The target is a bacterial DUF5619 domain-containing protein.

Target sequence: MTLYHIHLVMARNKEFPEGNVHRGYDIHAPLDADGHLDKAAWEKSPSSSTVMRFWDGERSALGYLVHHPKGGWAFDYDPADADDDETGFRLSSHIFKQGEYISIRDHGEDELHTFVIDAVTQVN

Starting nanobody, numbered sequentially along the chain: EVQLVESGGGLVQPGGSLTLSCAASGSIFSAPLMAWYRQAPGKKRELVAGITPENDPFYMDSVKGRFTISRDNAKNSVYLQMNSLRAEDTAVYYCAAFQHDDEGGRRFYWGQGTLVTVSS

Folding the sequences together gives this model.
């Protein structure tokens, strides 16, 4: 299984006109040849796909990238440390390539944030 | 179940170094996601560093360049080398493991913690 390290940083927005490199995600995930999340590869070894949210230190969280039975990708954080899971808007159809943008919904706050893919690096 | 035991905490002067160790015992099915957290007095427990099953480390910005996480999967152990310690690093440090089981369940394990005090 080919795993990629995907580094996301907060894109430019009203609160942060230049974006925010201290808010984002480090994701380890299998990608297919087209750059989409590879569900079949994920199913073979779900525990290999991880996420770390970095959010100014205090809302940082660690967990797994999972595919829900309801048909969507989500970040499943430690229940003791994270308030809620997060879901990516149209994450299944997204191409994970440097410079692309993705949106992630904060489940607890129902708020959509946009991130830029800063790097995609093969890790194995 | 899984038990995590931290060691290596203590009193150290600013600029000093410590190595924390965490040994896991019990029913470990595969290399779990391992992490160090810390909790300073009056603060929430916060993530410090983690390391993937594939041995790829990650760090919070506050510790990048000063701390190094590593793991020994043969011993089910994780280590945190802490250099250039500062007063704000004073906290109880917890080892954590996050693991999936064969039936899709998720298990999260904490250690009991080891105190690190950075004081002149």
């Amino acid at each position: 299984m080919t795993l990629y390290h995907i580094h996301l940083v907060m894109a430019r927005n009203k609160e942060f006109p230049e974006g925010n490199v201290h808010r984002g995600y480090d994701i380890h995930a299998p990608l297919d040849a087209d750059g989409h999340l590879d569900k079949a590869a994920w199913e073979k070894s779900p525990s290999s796909s991880t996420v770390m949210r970095f959010w100014d230190g205090e809302r940082s969280a660690l967990g797994y990238l999972v595919h829900h039975p309801k048909g969507g990708w989500a970040f499943d954080y430690d229940p003791a440390d994270a308030d809620d899971d997060e879901t990516g808007f149209r994450l299944s159809s997204h191409i994970f390539k440097q410079g692309e943008y993705i949106s992630i919904r904060d489940h607890g706050e129902d708020e959509l944030h946009t991130f830029v893919i800063d790097a995609v690096t093969q890790v194995n | 179940e899984v038990q995590l035991v931290e060691s290596g905490g203590g009193l150290v002067q600013p600029g000093g170094s410590l190595t924390l160790s965490c040994a896991a015992s019990g029913s470990i099915f595969s290399a779990p996601l391992m992490a160090w957290y810390r909790q300073a007095p009056g603060k929430k427990r916060e993530l410090v560093a983690g390391i993937t099953p594939e041995n790829d480390p990650f760090y919070m910005d506050s510790v990048k360049g000063r701390f190094t996480i590593s793991r020994d999967n043969a011993k089910n152990s994780v280590y945190l080398q802490m250099n250039s310690l500062r007063a704000e690093d004073t906290a109880v440090y917890y080892c954590a493991a996050f693991q999936h089981d064969d039936e899709g369940g998720r298990r999260f394990y904490w250690g009991q913690g080891t105190l690190v005090t950075v004081s002149s």

Every statement about binding rests on a predicted score for the interface, and the structures too are computed rather than measured.

## Step 1: positions 53, 98 and 108

The binder takes three mutations: proline 53 to histidine, phenylalanine 98 to alanine and phenylalanine 108 to lysine. Pro53 in CDR2 grazes target Ser47 and Thr50. In CDR3, Phe98 rests against target Gly63, Tyr64 and Tyr77, and Phe108 against target Asp78.

The result is a predicted loss, so the starting design remains the current lead. Ala98 keeps only the backbone hydrogen bond to target Tyr64, His53 finds no steady partner, and Lys108 just reaches target Leu62. Lost aromatic packing is a plausible cause, though no single mutation can be blamed.

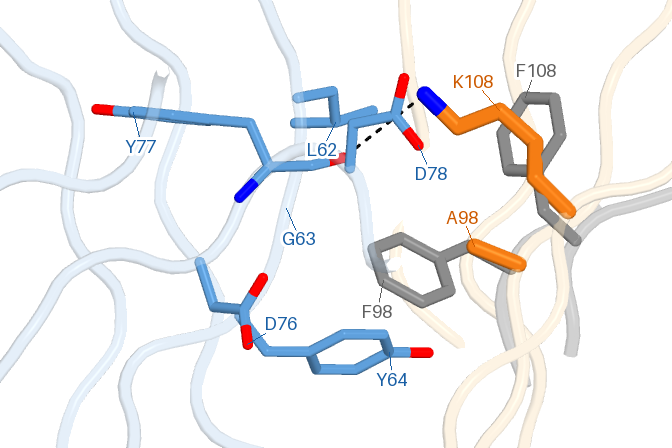
Phenylalanine 98 to alanine and phenylalanine 108 to lysine near target Tyr64 and Asp78, with old side chains gray, new ones orange and target residues blue. Throughout, dashed lines are the polar contacts of just the one model drawn; the text goes by what most predictions agree on, which may be fewer bonds.

## Step 2: position 32

In CDR1, the mutation is proline 32 to aspartate. The proline has no lasting contact with the target.

The calculation disfavors the change, and it is dropped. Asp32 only brushes target Tyr64, so the contacts do not explain the result.

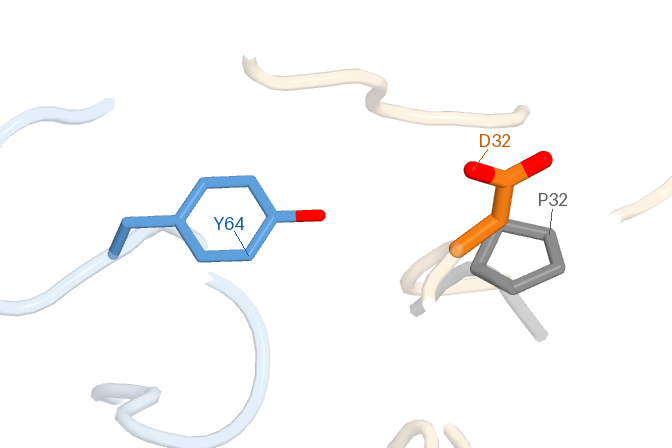
Proline 32 to aspartate beside target Tyr64.

## Step 3: position 33

This step changes leucine 33 to tyrosine. The CDR1 leucine lies against a target strand, at Leu62, Gly63 and Tyr64.

The predicted effect is strongly negative, and leucine stays. The variant cannot be placed reliably on the target. A long, rigid phenol side chain may not fit the space that leucine fills.

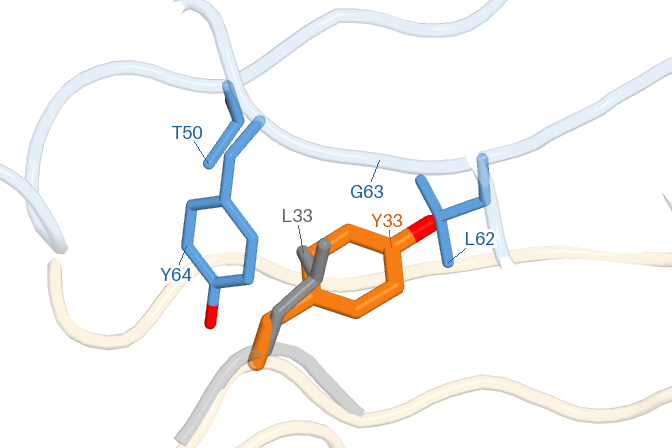
Leucine 33 to tyrosine, overlaid on the earlier design's pose, with target Thr50, Leu62, Gly63 and Tyr64.

## Step 4: positions 33, 58 and 100

The mutations are leucine 33 to isoleucine, phenylalanine 58 to tyrosine and histidine 100 to glycine. Leu33 covers the target strand, Phe58 in CDR2 meets target Met52 and Leu62, and His100 in CDR3 leans on target Tyr64.

The set is predicted to be harmless but brings no gain, and is not kept. Ile33 holds the strand and adds target Thr50, Tyr58 retains target Met52, and Gly100 hardly reaches Tyr64. Binder Asp102 picks up target Pro46, while binder Met60 leaves target Met52 and Ser60. An aliphatic residue of leucine's size seems acceptable at 33, although gains and losses may be cancelling.

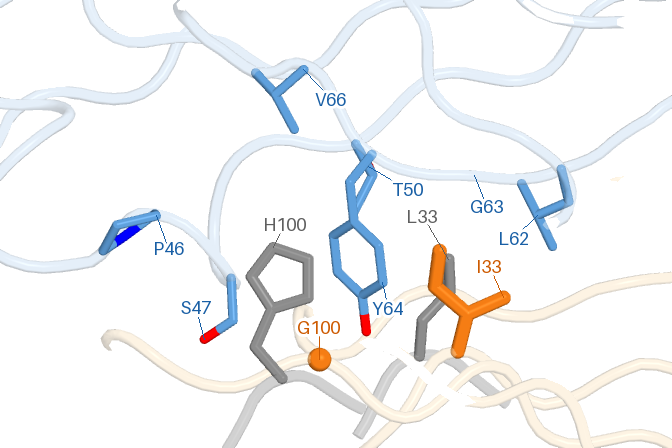
Leucine 33 to isoleucine and histidine 100 to glycine, with target Pro46, Thr50, Leu62 and Tyr64.

## Step 5: position 56

In CDR2, the change is aspartate 56 to isoleucine. The aspartate sits against target His28 and forms a hydrogen bond with it.

This variant is superior by the score and becomes the current lead. Ile56 stays against His28 without the hydrogen bond, and binder Pro53 settles onto target Ser47. Nonpolar packing probably suits this spot better than a carboxylate, which is costly to strip of water.

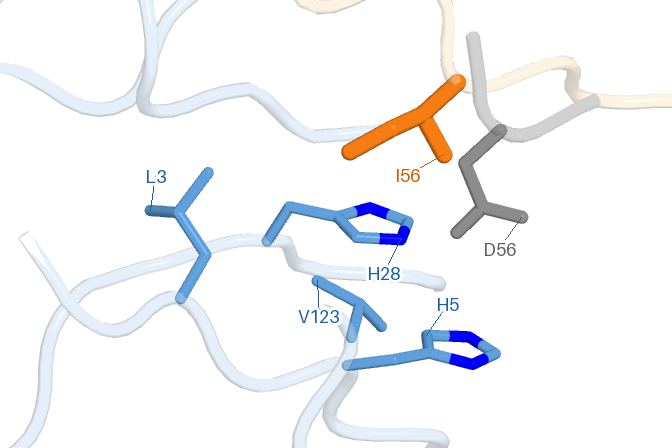
Aspartate 56 to isoleucine among target Leu3, His5, His28 and Val123.

## Step 6: position 106

The mutation is arginine 106 to glycine in CDR3. The arginine lies against target Asp76 and forms a salt bridge with it.

The prediction is about unchanged, and the current lead keeps its arginine. Gly106 makes only faint contact with Asp76. Binder Met60 gains target Phe54, while binder Pro53 loses its packing with target Ser47. The salt bridge appears to add little, perhaps because water competes for both charges.

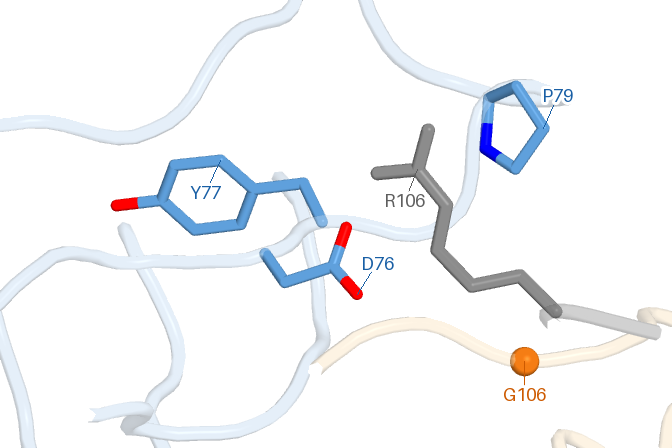
Arginine 106 to glycine near target Asp76, Tyr77 and Pro79.

## Step 7: positions 33 and 59

Leucine 33 to lysine is paired with tyrosine 59 to glutamine. In the current lead, Leu33 covers the target strand and has a backbone hydrogen bond to its Tyr64. Tyr59 skims target Met52.

A large predicted loss follows, and both mutations are discarded. No dependable model of the complex emerges. Burying a charge beside target Leu62 is the likelier problem, but Gln59 is not tested separately.

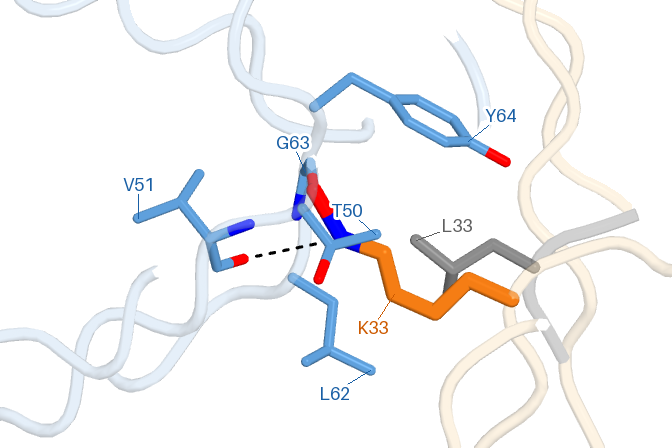
Leucine 33 to lysine with target Thr50, Val51, Leu62 and Tyr64.

## Step 8: positions 50 and 56

CDR2 receives glycine 50 to lysine and isoleucine 56 to asparagine. Gly50 is in marginal contact with target Leu62, and Ile56 rests on target His28.

The pair is predicted to be very harmful and is not adopted. The binder's placement becomes too uncertain to read contacts. Lysine may force a long, charged chain against a nonpolar patch, while asparagine may undo the benefit of isoleucine.

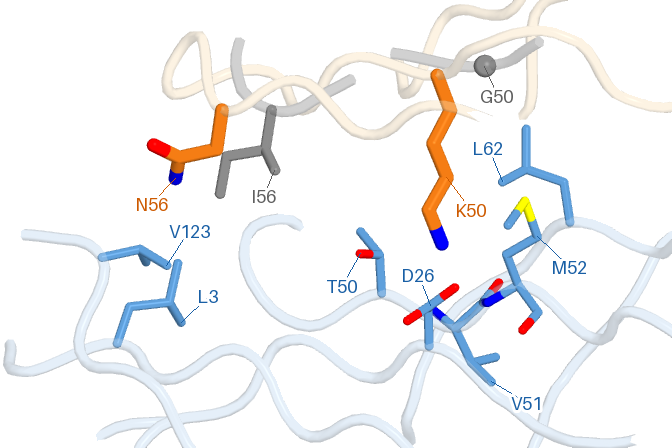
Glycine 50 to lysine and isoleucine 56 to asparagine near target Leu3, Met52, Leu62 and Val123.

## Step 9: position 33

Here the mutation is leucine 33 to tryptophan, replacing the side chain that meets target Leu62, Gly63 and Tyr64.

The variant is far inferior by the score, so Leu33 remains. Trp33 keeps target Leu62, Tyr64 and the backbone hydrogen bond, and trades Gly63 for Thr50. Binder Phe98 also gains target Leu62. These contacts do not account for so large a drop, though the bulky indole may fit only with strain.

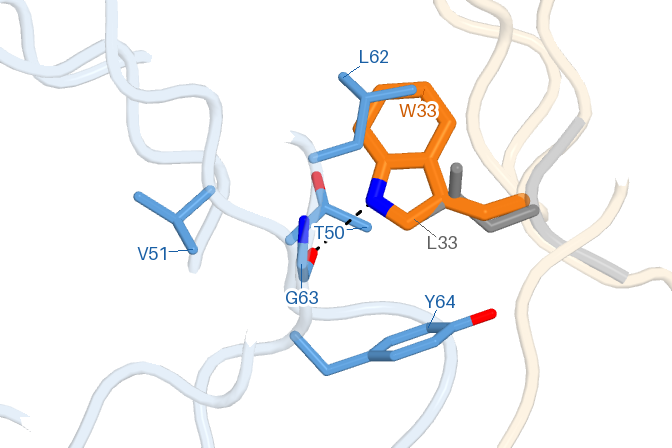
Leucine 33 to tryptophan with target Thr50, Leu62, Gly63 and Tyr64.

## Step 10: positions 33, 98 and 108

This step combines leucine 33 to tyrosine, phenylalanine 98 to tyrosine and phenylalanine 108 to aspartate. Leu33 and Phe98 share the target strand around Gly63 and Tyr64. Phe98 also reaches target Tyr77 and Asp78, and Phe108 lies on Asp78.

The combination is strongly disfavored by the calculation and is set aside. It yields no trustworthy bound arrangement. Tyr33 alone does the same in step 3 and could be sufficient here, although Asp108 may also repel target Asp78.

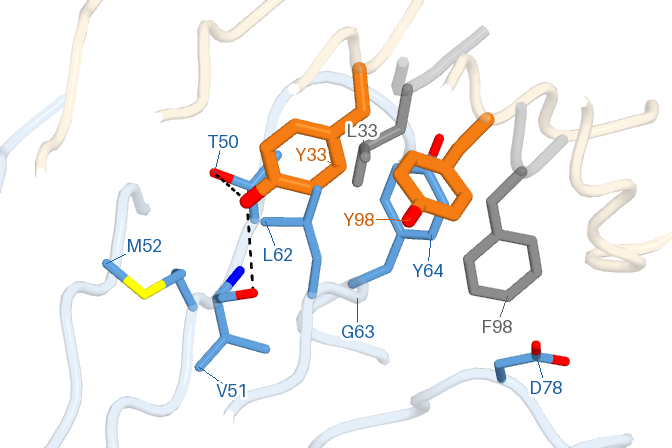
Phenylalanine 98 to tyrosine and leucine 33 to tyrosine, with target Leu62, Gly63, Tyr64 and Asp78.

## Step 11: positions 32, 52 and 58

The mutations are proline 32 to aspartate, threonine 52 to asparagine and phenylalanine 58 to asparagine. In the current lead, Pro32 grazes target Tyr64, Thr52 meets target Thr50, and Phe58 spans target Asp26, His28, Met52 and Leu62.

The predicted effect is positive, and all three enter the current lead. Asn52 forms a hydrogen bond to the backbone of target Ser48, Asn58 keeps only target Met52, and Asp32 remains at the edge of Tyr64. Binder Ala31 and Leu47 gain backbone hydrogen bonds to target Ser47 and Ser60, respectively, and Leu33 adds target Thr50.

The new hydrogen bonds plausibly outweigh the lost aromatic packing. Credit cannot be assigned, but Asp32, unfavorable alone in step 2, may be a passenger.

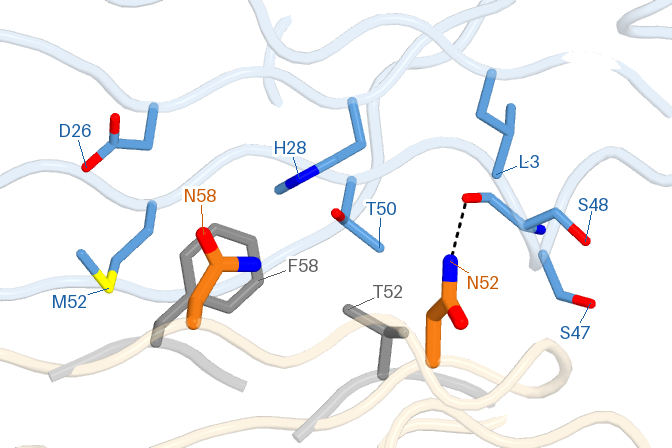
Phenylalanine 58 to asparagine and threonine 52 to asparagine, with target His28, Ser48, Thr50 and Met52.

## Step 12: positions 31 and 50

Alanine 31 to glutamate comes with glycine 50 to methionine. Ala31 has a backbone hydrogen bond to target Ser47, and Gly50 is just within reach of target Leu62.

The outcome is a predicted loss, and neither is kept. Met50 presses against target Met52 and Leu62, while binder Tyr37 gains Leu62 and binder Asn58 gains target His28. Glu31, however, loses the hydrogen bond and only skims target Ser47 and Tyr64. That loss, or crowding at binder position 50, may cost more than the added packing returns.

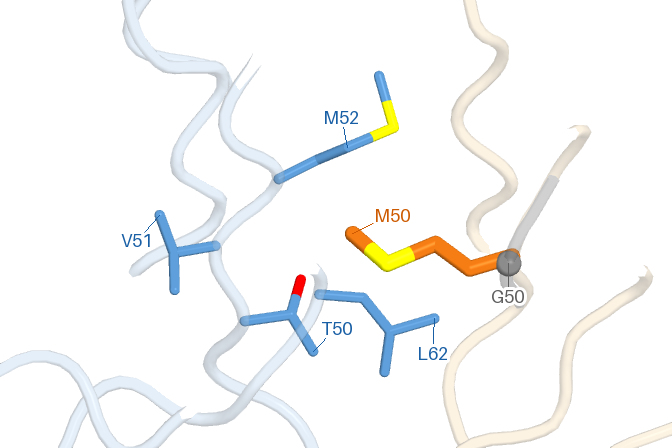
Glycine 50 to methionine beside target Thr50, Val51, Met52 and Leu62.

## Step 13: position 57

The single mutation is proline 57 to histidine. This CDR2 proline makes only glancing contact with target His28.

By the score the variant is much inferior, and proline stays. His57 touches His28 just as lightly, so the contacts offer no explanation. Proline restricts the backbone and may help hold its neighbors Ile56 and Asn58 in place.

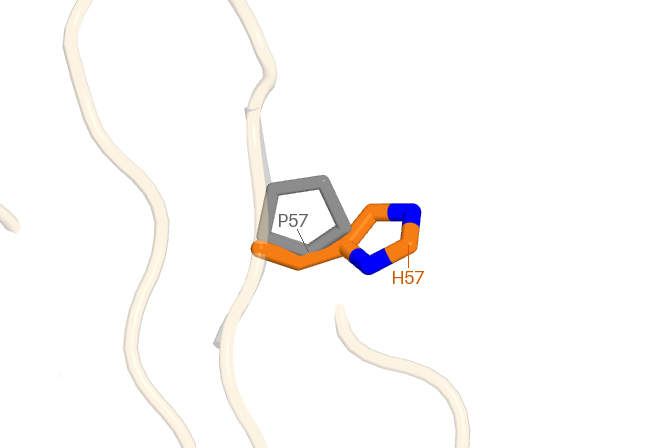
Proline 57 to histidine, with no target residue near enough to be drawn.

## Step 14: positions 33, 52 and 53

The binder takes leucine 33 to glutamine, asparagine 52 to histidine and proline 53 to asparagine. Leu33 covers target Thr50 and Leu62 through Tyr64, Asn52 bonds to the backbone of target Ser48, and Pro53 rests on target Ser47.

The calculation heavily disfavors this set, leaving the current lead unchanged. The modelled binder finds no reliable position. Disturbing the strand contact and the helical serine contacts together is a likely cause, with each mutation's share unknown.

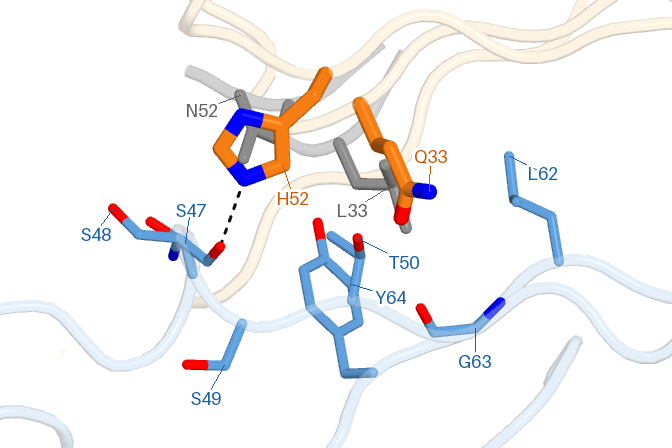
Leucine 33 to glutamine and asparagine 52 to histidine, with target Ser47, Ser48, Leu62 and Tyr64.

## Step 15: positions 32 and 108

Aspartate 32 to glycine is paired with phenylalanine 108 to arginine. Asp32 brushes target Tyr64, and Phe108 lies against target Asp78 and Pro79.

The pair is predicted to be helpful and passes into the current lead. Arg108 lies along target Asp78 and forms salt bridges with it and Asp81, while Gly32 stays peripheral. Binder Phe98 loses target Asp78, and binder Arg106 loses a hydrogen bond to the backbone of target Tyr77. A cation should suit this acidic loop, but removing Asp32 may also contribute.

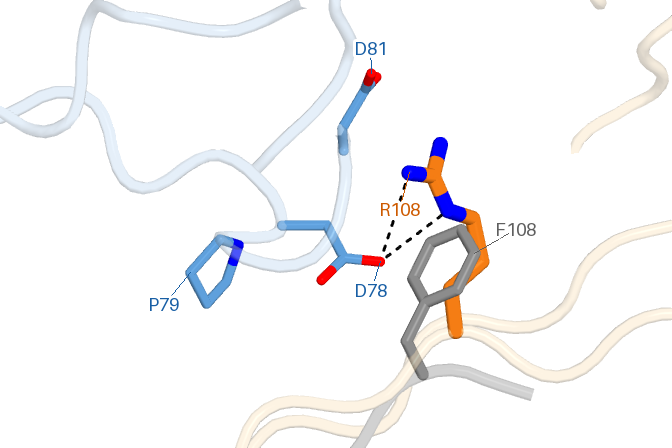
Phenylalanine 108 to arginine beside target Asp78, Pro79 and Asp81.

## Step 16: position 33

The mutation is leucine 33 to glycine. The leucine contacts target Thr50, Leu62, Gly63 and Tyr64.

Its predicted effect is negative, and it is not retained. The binder adopts a different pose, in which Gly33 merely grazes target Ser47. This suggests that the leucine side chain helps set how the binder sits on the strand.

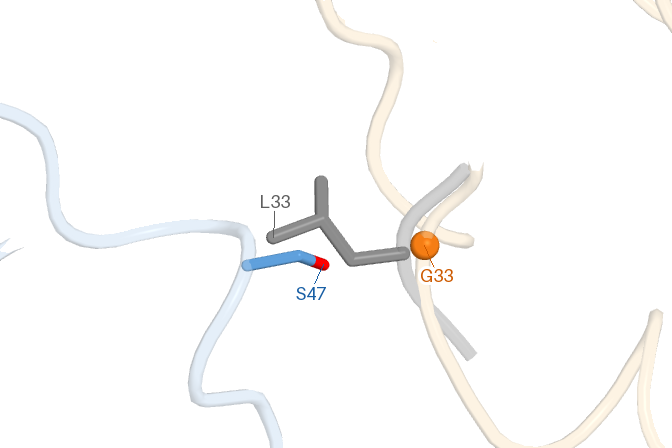
Leucine 33 to glycine near target Ser47, with the old binder overlaid on the new pose.

## Step 17: position 52

This step changes asparagine 52 to aspartate. The asparagine sits against target Ser48 and hydrogen-bonds to its backbone.

The predicted loss is large, so Asn52 stays. Asp52 has only slight contact with target Ser47, Ser48 and Thr50, and binder Phe98 comes off target Leu62. Aspartate has almost the same shape as asparagine, but its charged side chain cannot donate a hydrogen bond, which probably explains the difference.

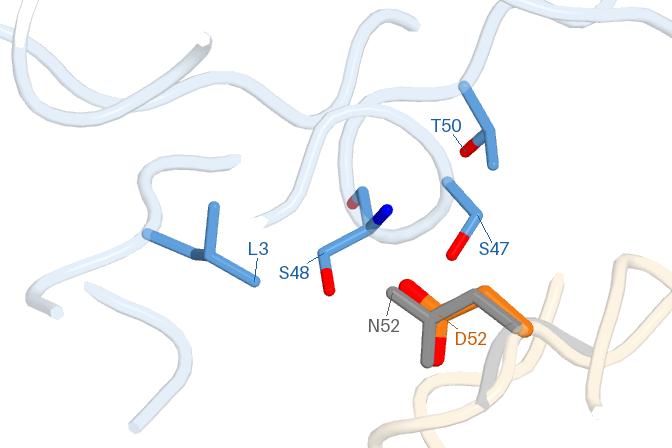
Asparagine 52 to aspartate among target Leu3, Ser47, Ser48 and Thr50.

## Step 18: position 108

The change is arginine 108 to lysine. The arginine forms salt bridges with target Asp78 and Asp81.

The calculation finds little difference, and arginine is retained. Lys108 has no persistent target contact, so the specific salt bridges seem dispensable. The gain in step 15 may instead reflect a general attraction between charges, the change at binder position 32, or both.

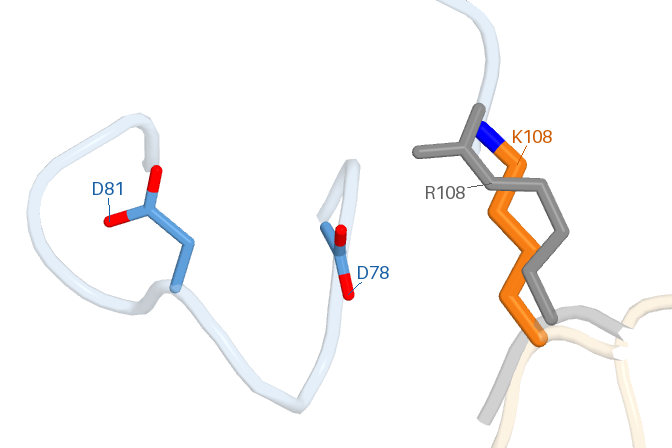
Arginine 108 to lysine near target Asp78 and Asp81.

## The resulting design

The best design is the current lead from step 15, which is far superior to the start by the score and has a confidently predicted interface. It carries proline 32 to glycine, threonine 52 to asparagine, aspartate 56 to isoleucine, phenylalanine 58 to asparagine and phenylalanine 108 to arginine.

Final sequence: EVQLVESGGGLVQPGGSLTLSCAASGSIFSAGLMAWYRQAPGKKRELVAGINPENIPNYMDSVKGRFTISRDNAKNSVYLQMNSLRAEDTAVYYCAAFQHDDEGGRRRYWGQGTLVTVSS

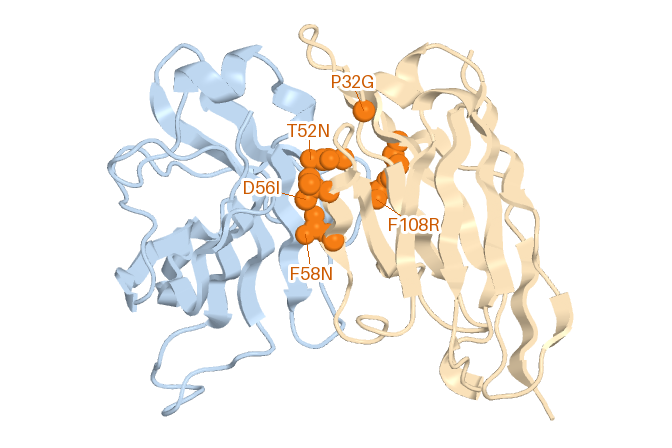
The whole final complex, with the target pale blue, the binder pale orange and side chains that differ from the start as orange spheres.

## What this target wants

The predictions favor a medium-sized aliphatic side chain at binder position 33, against the target strand from Leu62 to Tyr64. Leucine fits, and isoleucine is tolerated in combination. Aromatic residues and glycine are disfavored, as are the combinations containing lysine or glutamine. Binder Phe98 shares this strand, while framework Leu47 and Met60 cover the patch around target Met52, though none of these is tested alone.

In CDR2, the calculation favors a neutral hydrogen-bond donor, asparagine, at 52 facing target Ser48, and a nonpolar residue, isoleucine, at 56 against target His28 and Val123. Aspartate is inferior at both. The predictions also support keeping Pro57 and, less certainly, Gly50 and Ala31, so a residue with little side-chain contact is not necessarily free to change.

Near the target's acidic stretch from Asp76 to Asp81, positive charge is compatible with a good prediction, but the salt bridges from either binder position 106 or 108 can be lost at little predicted cost. The fit at 33 and the hydrogen bond at 52 appear to matter far more.